# Exploring substitutions in a minibinder against SUMO

The starting design was a helical minibinder of 66 residues, modelled against the small ubiquitin-related modifier (SUMO). All structures and binding effects described here were computed, not measured.

Target sequence: MDSEEEKKEDKGEHINLKVKDQDNAEVHFKVKMGTKFKKIFDAFLQRKSLQPGSVRFLFDGERVREDQTPQELDMEDGDSLDVMMEQVGGK

Starting binder sequence: SEEEDVSDDELDDFLFYAMQLMADNPKFAKEFKKNENLSPRALYNKFRDEVKAYKKYLEEKKKAAQ

The predicted pose of the binder on its target:
């Protein structure tokens, strides 16, 4: 049995998550630890007027999938995602 | 009927979009922050119309961008 710390996981608690673009502008989101990133990604894309698939989101240098959650990545309040431009092909 | 059975999901969605509206509207941000100590349900009851209108605006903007 994996001996994890005796901490209660608060899947339902809210955190403040930052999304930082390549211009160092930050967009802040208030979400639960169990919120799928799709909700955050869709809102960010709309706010920046970006097309779906035009960017990728990274946490600790690793690509984040839209079906993941902050809880799955062990994110904490105030943690950030980085936004990187994807290939802008397909025109 | 009024705010009798607002689900947790509906409250979470409200808070999500309230945060986004605060970023877009300084006057709303000031009013929301004055009330940040209210319970989520009380915040919902006070600001639901503003956030609902904002969500509708975002939906219309999304359709116009397609």
């Amino acid at each position: 049995m994996d001996s994890e710390e005796e901490k209660k996981e608060d899947k339902g608690e809210h955190i403040n998550l930052k999304v930082k673009d390549q211009d160092n502008a930050e967009v802040h989101f208030k979400v639960k630890m169990g919120t799928k990133f799709k909700k955050i990604f869709d809102a960010f894309l709309q706010r920046k007027s970006l097309q779906p698939g035009s960017v990728r989101f990274l946490f600790d240098g690793e690509r984040v999938r839209e079906d993941q959650t902050p809880q799955e990545l062990d994110m904490e309040d105030g943690d950030s995602l980085d936004v990187m431009m994807e290939q802008v092909g397909g025109k | 009927s009024e705010e009798e059975d607002v689900s947790d999901d509906e409250l979470d969605d409200f808070l999500f979009y309230a945060m986004q509206l605060m970023a877009d509207n300084p006057k709303f941000a000031k009013e929301f922050k004055k009330n940040e100590n209210l319970s989520p349900r009380a915040l919902y009851n006070k600001f639901r119309d503003e956030v609902k209108a904002y969500k509708k605006y975002l939906e219309e903007k999304k359709k116009a961008a397609q």

The binder's first helix lay between a strand and a helix of the target. Binder residues F16 and M19 supplied a hydrophobic centre around target F29, while binder Q20 hydrogen-bonded to both strand and helix. Around them, binder D12, D13 and D24 formed salt bridges with target K32, K39 and R47, respectively. From the binder's third helix, L58 reached target Q46. Each step modified the working design, meaning the best one so far.

## Step 1: D13E and Q20H

Binder D13 paired with target K39, while Q20 packed against target F29 and hydrogen-bonded to R47 and the H28 backbone. With both replaced, the modelled interaction became much weaker, and no reliable pose emerged. A longer acid and a rigid ring may have fitted these polar contacts poorly, but their effects could not be separated.

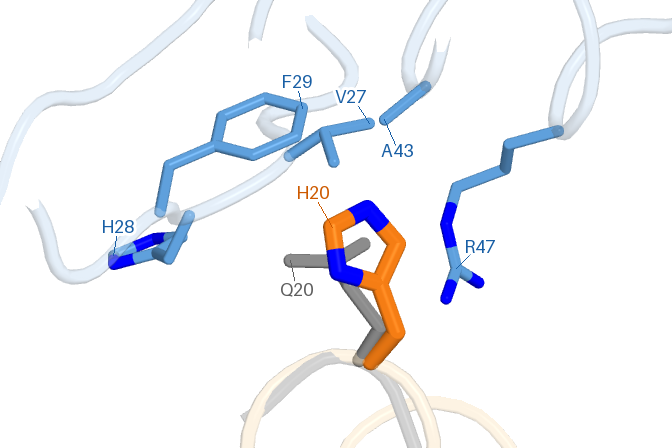
Q20H laid onto the earlier pose, with the old side chain gray, the new one orange, and target residues including H28, F29 and R47 blue. Dashes in these pictures mark polar contacts in a single prediction; some don't hold up in repeat predictions, and the text doesn't count them.

## Step 2: Y17E

The binder's Y17 rested against target K39. Glutamate there weakened the modelled interaction greatly and left the binder's placement uncertain. Although an acid can pair with lysine, the ring's packing against the lysine's hydrocarbon stem may have mattered more.

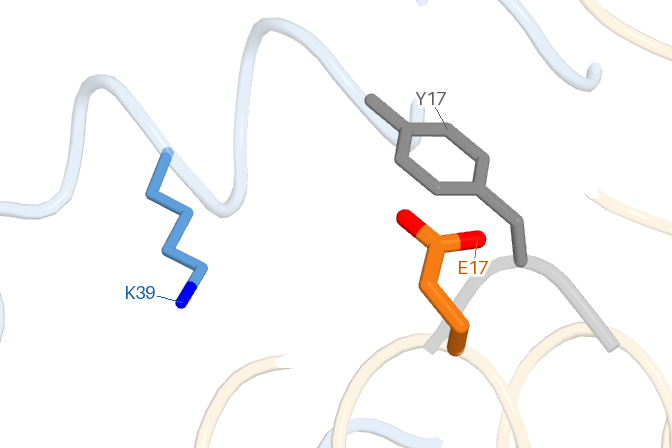
Y17E beside target K39.

## Step 3: D12E and Q20F

Binder D12 hydrogen-bonded to target H14 and paired with K32, and binder Q20 linked the target's strand and helix. The double substitution gave a far weaker modelled interaction, without a dependable pose. Phenylalanine cannot make glutamine's side-chain hydrogen bonds, a plausible cause, though the longer acid could also have contributed.

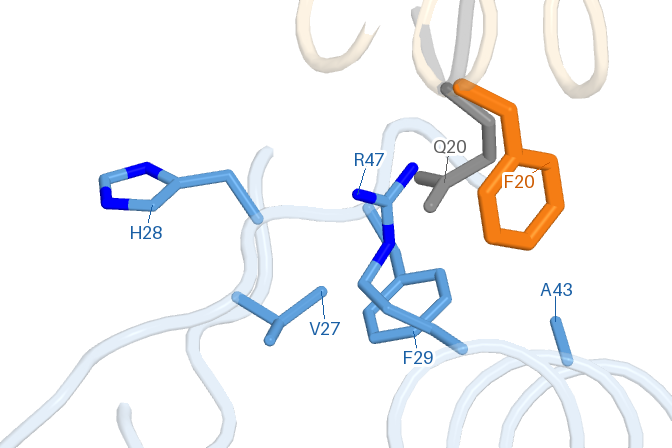
Q20F laid onto the earlier pose near target H28, F29 and R47.

## Step 4: Y17M and L58S

Binder Y17 leaned on target K39, while L58 lay against target Q46 and hydrogen-bonded to it through the binder backbone. The modelled interaction weakened sharply, and the complex could not be placed with confidence. Losing the aromatic ring, the leucine's bulk or both probably reduced packing along the target helix.

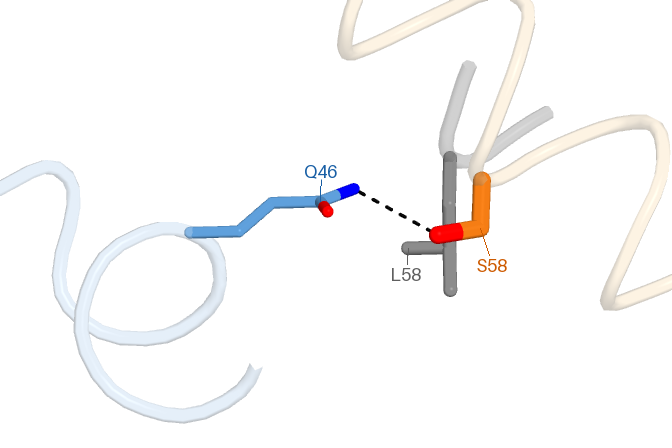
L58S beside target Q46.

## Step 5: E2P and K62M

E2, in the binder's opening loop, had no lasting target contact, and K62, in its third helix, only grazed target Q46. Together the substitutions made the modelled interaction much weaker. No trustworthy pose resulted, and the sparse original contacts did not explain the loss.

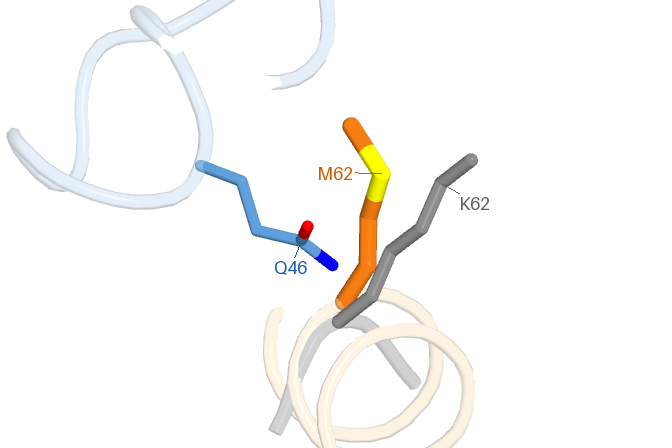
K62M beside target Q46.

## Step 6: F16M and M19Y

Binder F16 nestled among target F29, V31, K39, I40 and A43, and M19 covered the target strand from H28 to K30. A far weaker modelled interaction followed, with no settled pose. Both new side chains were still largely hydrophobic, which suggested that shape mattered at one or both sites.

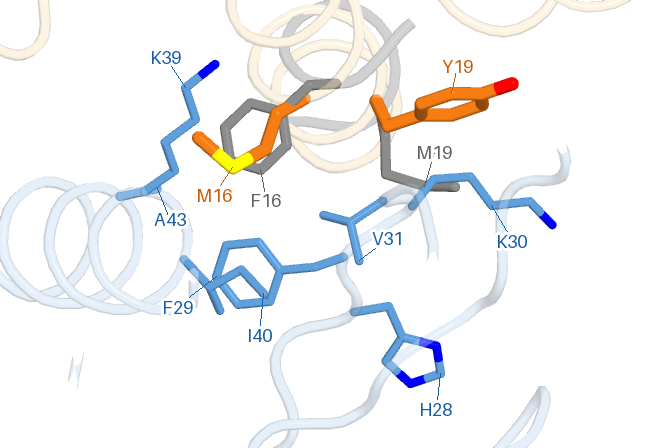
F16M and M19Y among target H28, F29, K30, V31, K39, I40 and A43.

## Step 7: K62M

Binder K62, which brushed target Q46, was now replaced alone. This was enough to weaken the modelled interaction greatly. The methionine packed against target L45 and Q46, but binder Q20 lost a hydrogen bond to target R47. New packing at the rim may have shifted the binder at the expense of a more central contact.

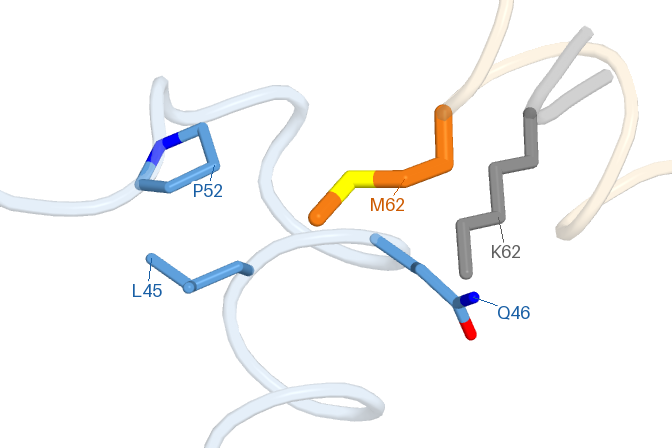
K62M near target L45, Q46 and P52.

## Step 8: F16R

The ring of binder F16 occupied the groove between the target's strand and helix. With arginine in its place, the modelled interaction was far weaker and the pose unresolved. Burying a charge in a mostly nonpolar site, next to positive target K39, was probably costly.

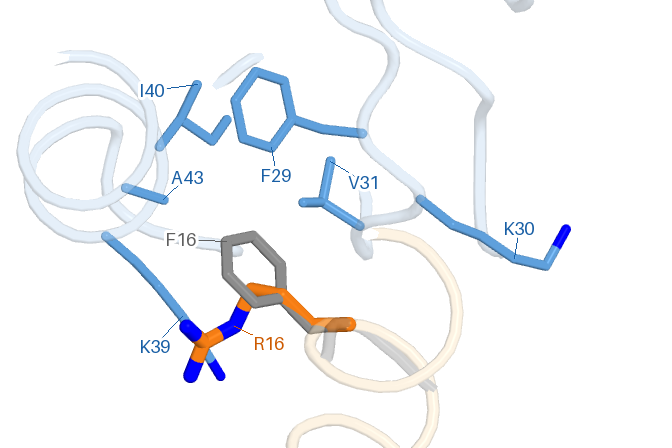
F16R laid onto the earlier pose near target F29, V31, K39 and A43.

## Step 9: Q20W

Tryptophan replaced binder Q20, which contacted target H28, F29 and R47. The modelled interaction lost much of its strength, and no convincing arrangement was found. As with histidine and phenylalanine earlier, a rigid ring may have been unable to fit where a slender amide had.

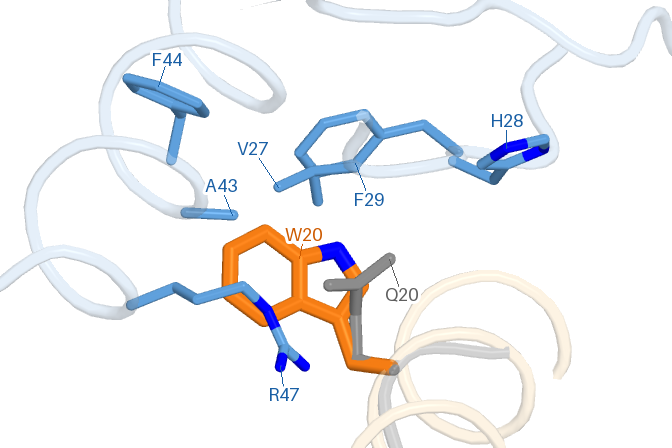
Q20W laid onto the earlier pose near target H28, F29, F44 and R47.

## Step 10: D24Y

Binder D24 formed a salt bridge with target R47. Changing it to tyrosine left the modelled interaction much weaker, with the binding geometry in doubt. The likely cost was the charge pair, which a neutral ring cannot reproduce.

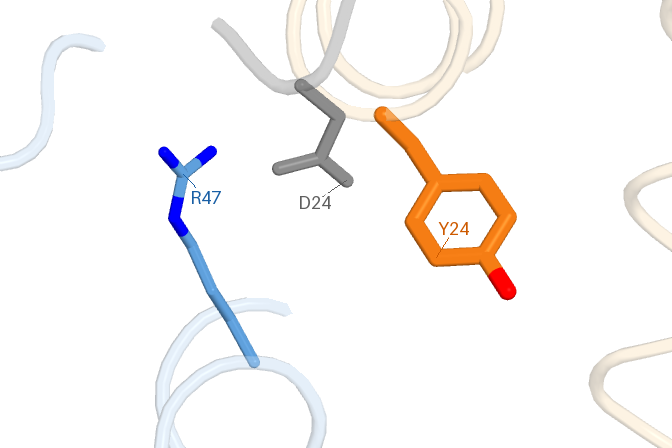
D24Y beside target R47.

## Step 11: S7D and M19Q

Binder S7 sat in a loop without persistent target contact, whereas M19 lay across target H28, F29 and K30. The pair produced a far weaker modelled interaction and no reliable pose. A polar amide may have covered the strand less well than methionine, although S7D could not be ruled out.

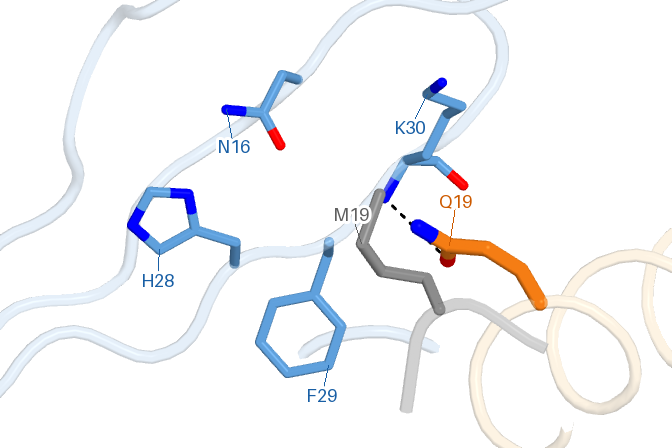
M19Q near target N16, H28, F29 and K30.

## Step 12: L58N and A65R

In the binder's third helix, L58 contacted target Q46 and A65 had no regular partner. The modelled interaction came out much weaker. Yet N58 kept both the packing and the backbone hydrogen bond with Q46, and R65 merely skimmed target S49, so the contacts offered no clear explanation.

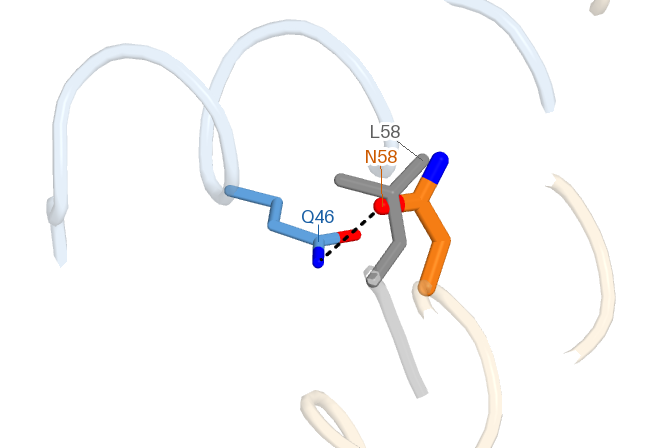
L58N beside target Q46.

## Step 13: F16Y

This substitution added a hydroxyl to binder F16, whose neighbours included target F29, V31 and I40. It weakened the modelled interaction severely, leaving no well-defined pose. The groove probably lacked either room or a hydrogen-bond partner for the hydroxyl.

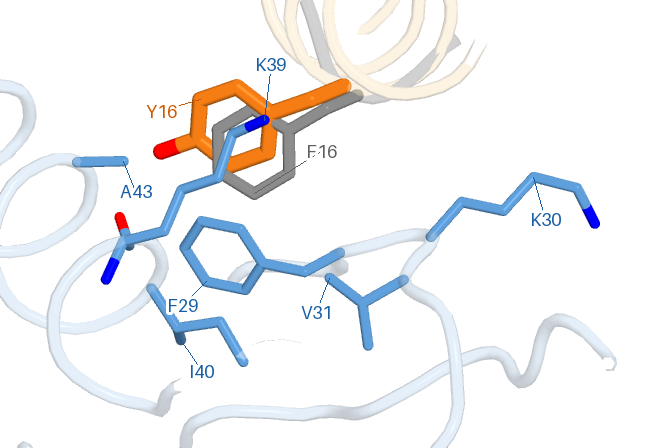
F16Y laid onto the earlier pose near target F29, V31, I40 and A43.

## Step 14: A23Q and Y44A

Binder A23, in the first helix, lightly touched target R47, and binder Y44, in the third, made no sustained contact. The modelled interaction became stronger, and both substitutions entered the working design.

Q23 packed against target V27 and H28 and hydrogen-bonded to the H28 backbone, while A44 still had no steady partner. Binder Q20 lost its backbone hydrogen bond to target R47, and binder L58 its packing on Q46. Glutamine's reach to the strand was a plausible source of the gain, but neither substitution was tested alone.

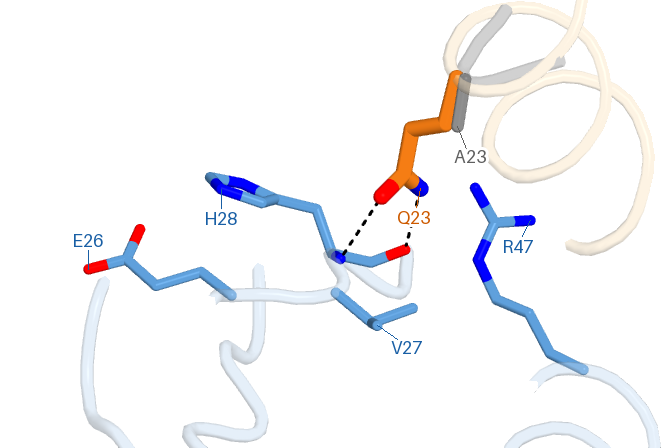
A23Q near target V27, H28 and R47, with the old binder laid onto the new pose.

## Step 15: D13E and F16M

Binder D13 paired with target K39, and F16 filled the adjacent groove. Relative to the new working design, the modelled interaction was much weaker, and its pose was uncertain. Each substitution had appeared in an earlier unfavourable pair, but never alone. A displaced carboxylate, the missing ring or both could have been responsible.

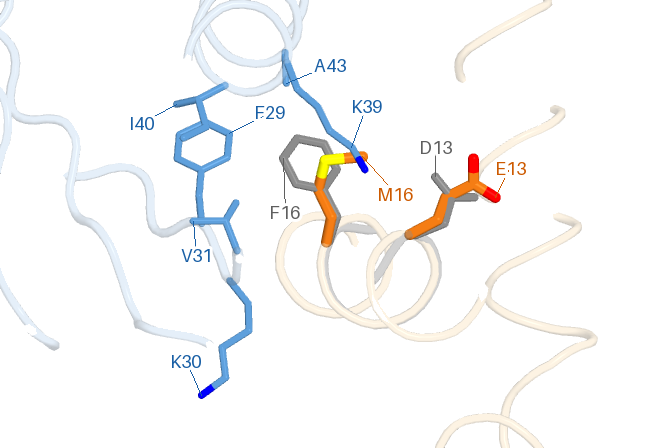
F16M and D13E laid onto the earlier pose near target F29, V31 and K39.

## Step 16: D12Q

Binder D12 engaged target H14 through a hydrogen bond and K32 through packing and a salt bridge. Glutamine made the modelled interaction far weaker, with no dependable placement. It removed the charge and added length. Since the earlier pair containing D12E also fared poorly, this site may have needed a short acid in particular.

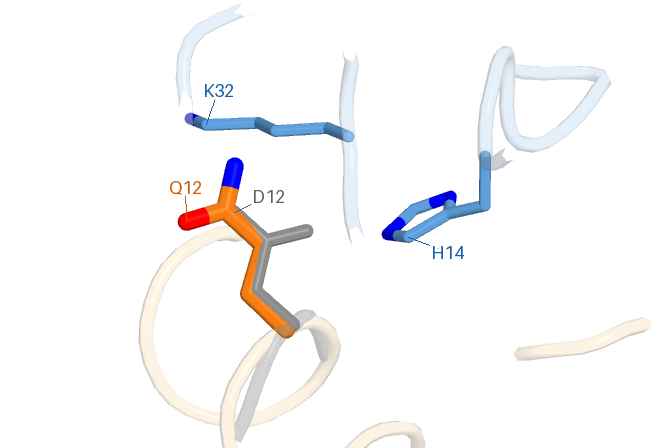
D12Q laid onto the earlier pose beside target H14 and K32.

## Step 17: P40D

P40, early in the binder's third helix, made only glancing contact with target K11. Aspartate strengthened the modelled interaction and joined A23Q and Y44A in the working design. D40 scarcely reached target K30, so direct contacts did not account for the gain. Longer-range attraction to nearby target lysines was one possibility.

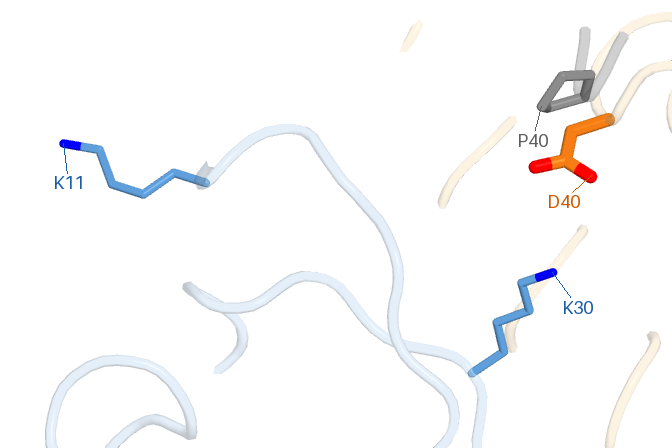
P40D near target K11 and K30.

## Step 18: Q23G

In the working design, Q23 packed against target H28 and hydrogen-bonded to its backbone. Removing the side chain made the modelled interaction much weaker. G23 formed a backbone hydrogen bond to target R47, but the strand contacts were gone. This supported a role for glutamine's reach, though glycine may also have destabilised the binder helix.

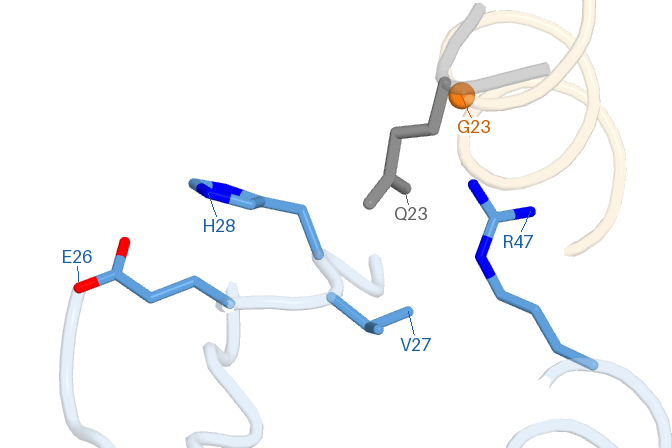
Q23G near target E26, V27, H28 and R47.

## The resulting design

The best design carried A23Q, P40D and Y44A. Its modelled interaction was far stronger than that of the starting design, and its interface was confidently predicted.

Final binder sequence: SEEEDVSDDELDDFLFYAMQLMQDNPKFAKEFKKNENLSDRALANKFRDEVKAYKKYLEEKKKAAQ

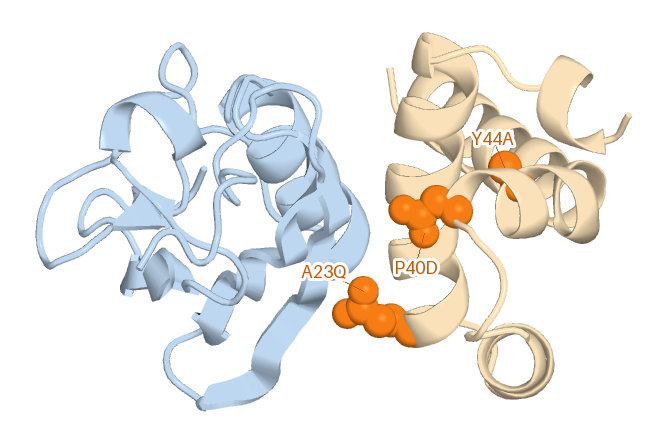
The final complex, with the target pale blue, the binder pale orange and the side chains that differ from the start as orange spheres.

## What this target wants from a binder

The predictions favoured a helix with a closely fitted hydrophobic centre: phenylalanine at binder position 16, against target F29, V31, K39 and A43, and methionine at 19, along the strand. Binder L15 extended this surface to target H14 and K30.

Around that centre, they favoured aspartates at binder positions 12, 13 and 24, facing target K32, K39 and R47, with another at 40 on the periphery. Glutamine suited positions 20 and 23. In the final model, Q23 held the hydrogen bond to the target's H28 backbone, while Q20 kept only its packing on F29. Binder L58 retained a backbone hydrogen bond to target Q46.

The predictions argued against charge or a hydroxyl at binder position 16, rings at 20, glycine at 23 and the neutral replacements tried at 12 and 24. They also disfavoured glutamate at 17 and methionine at 62, so a complementary charge or extra packing at the rim was no guarantee of a stronger modelled interaction.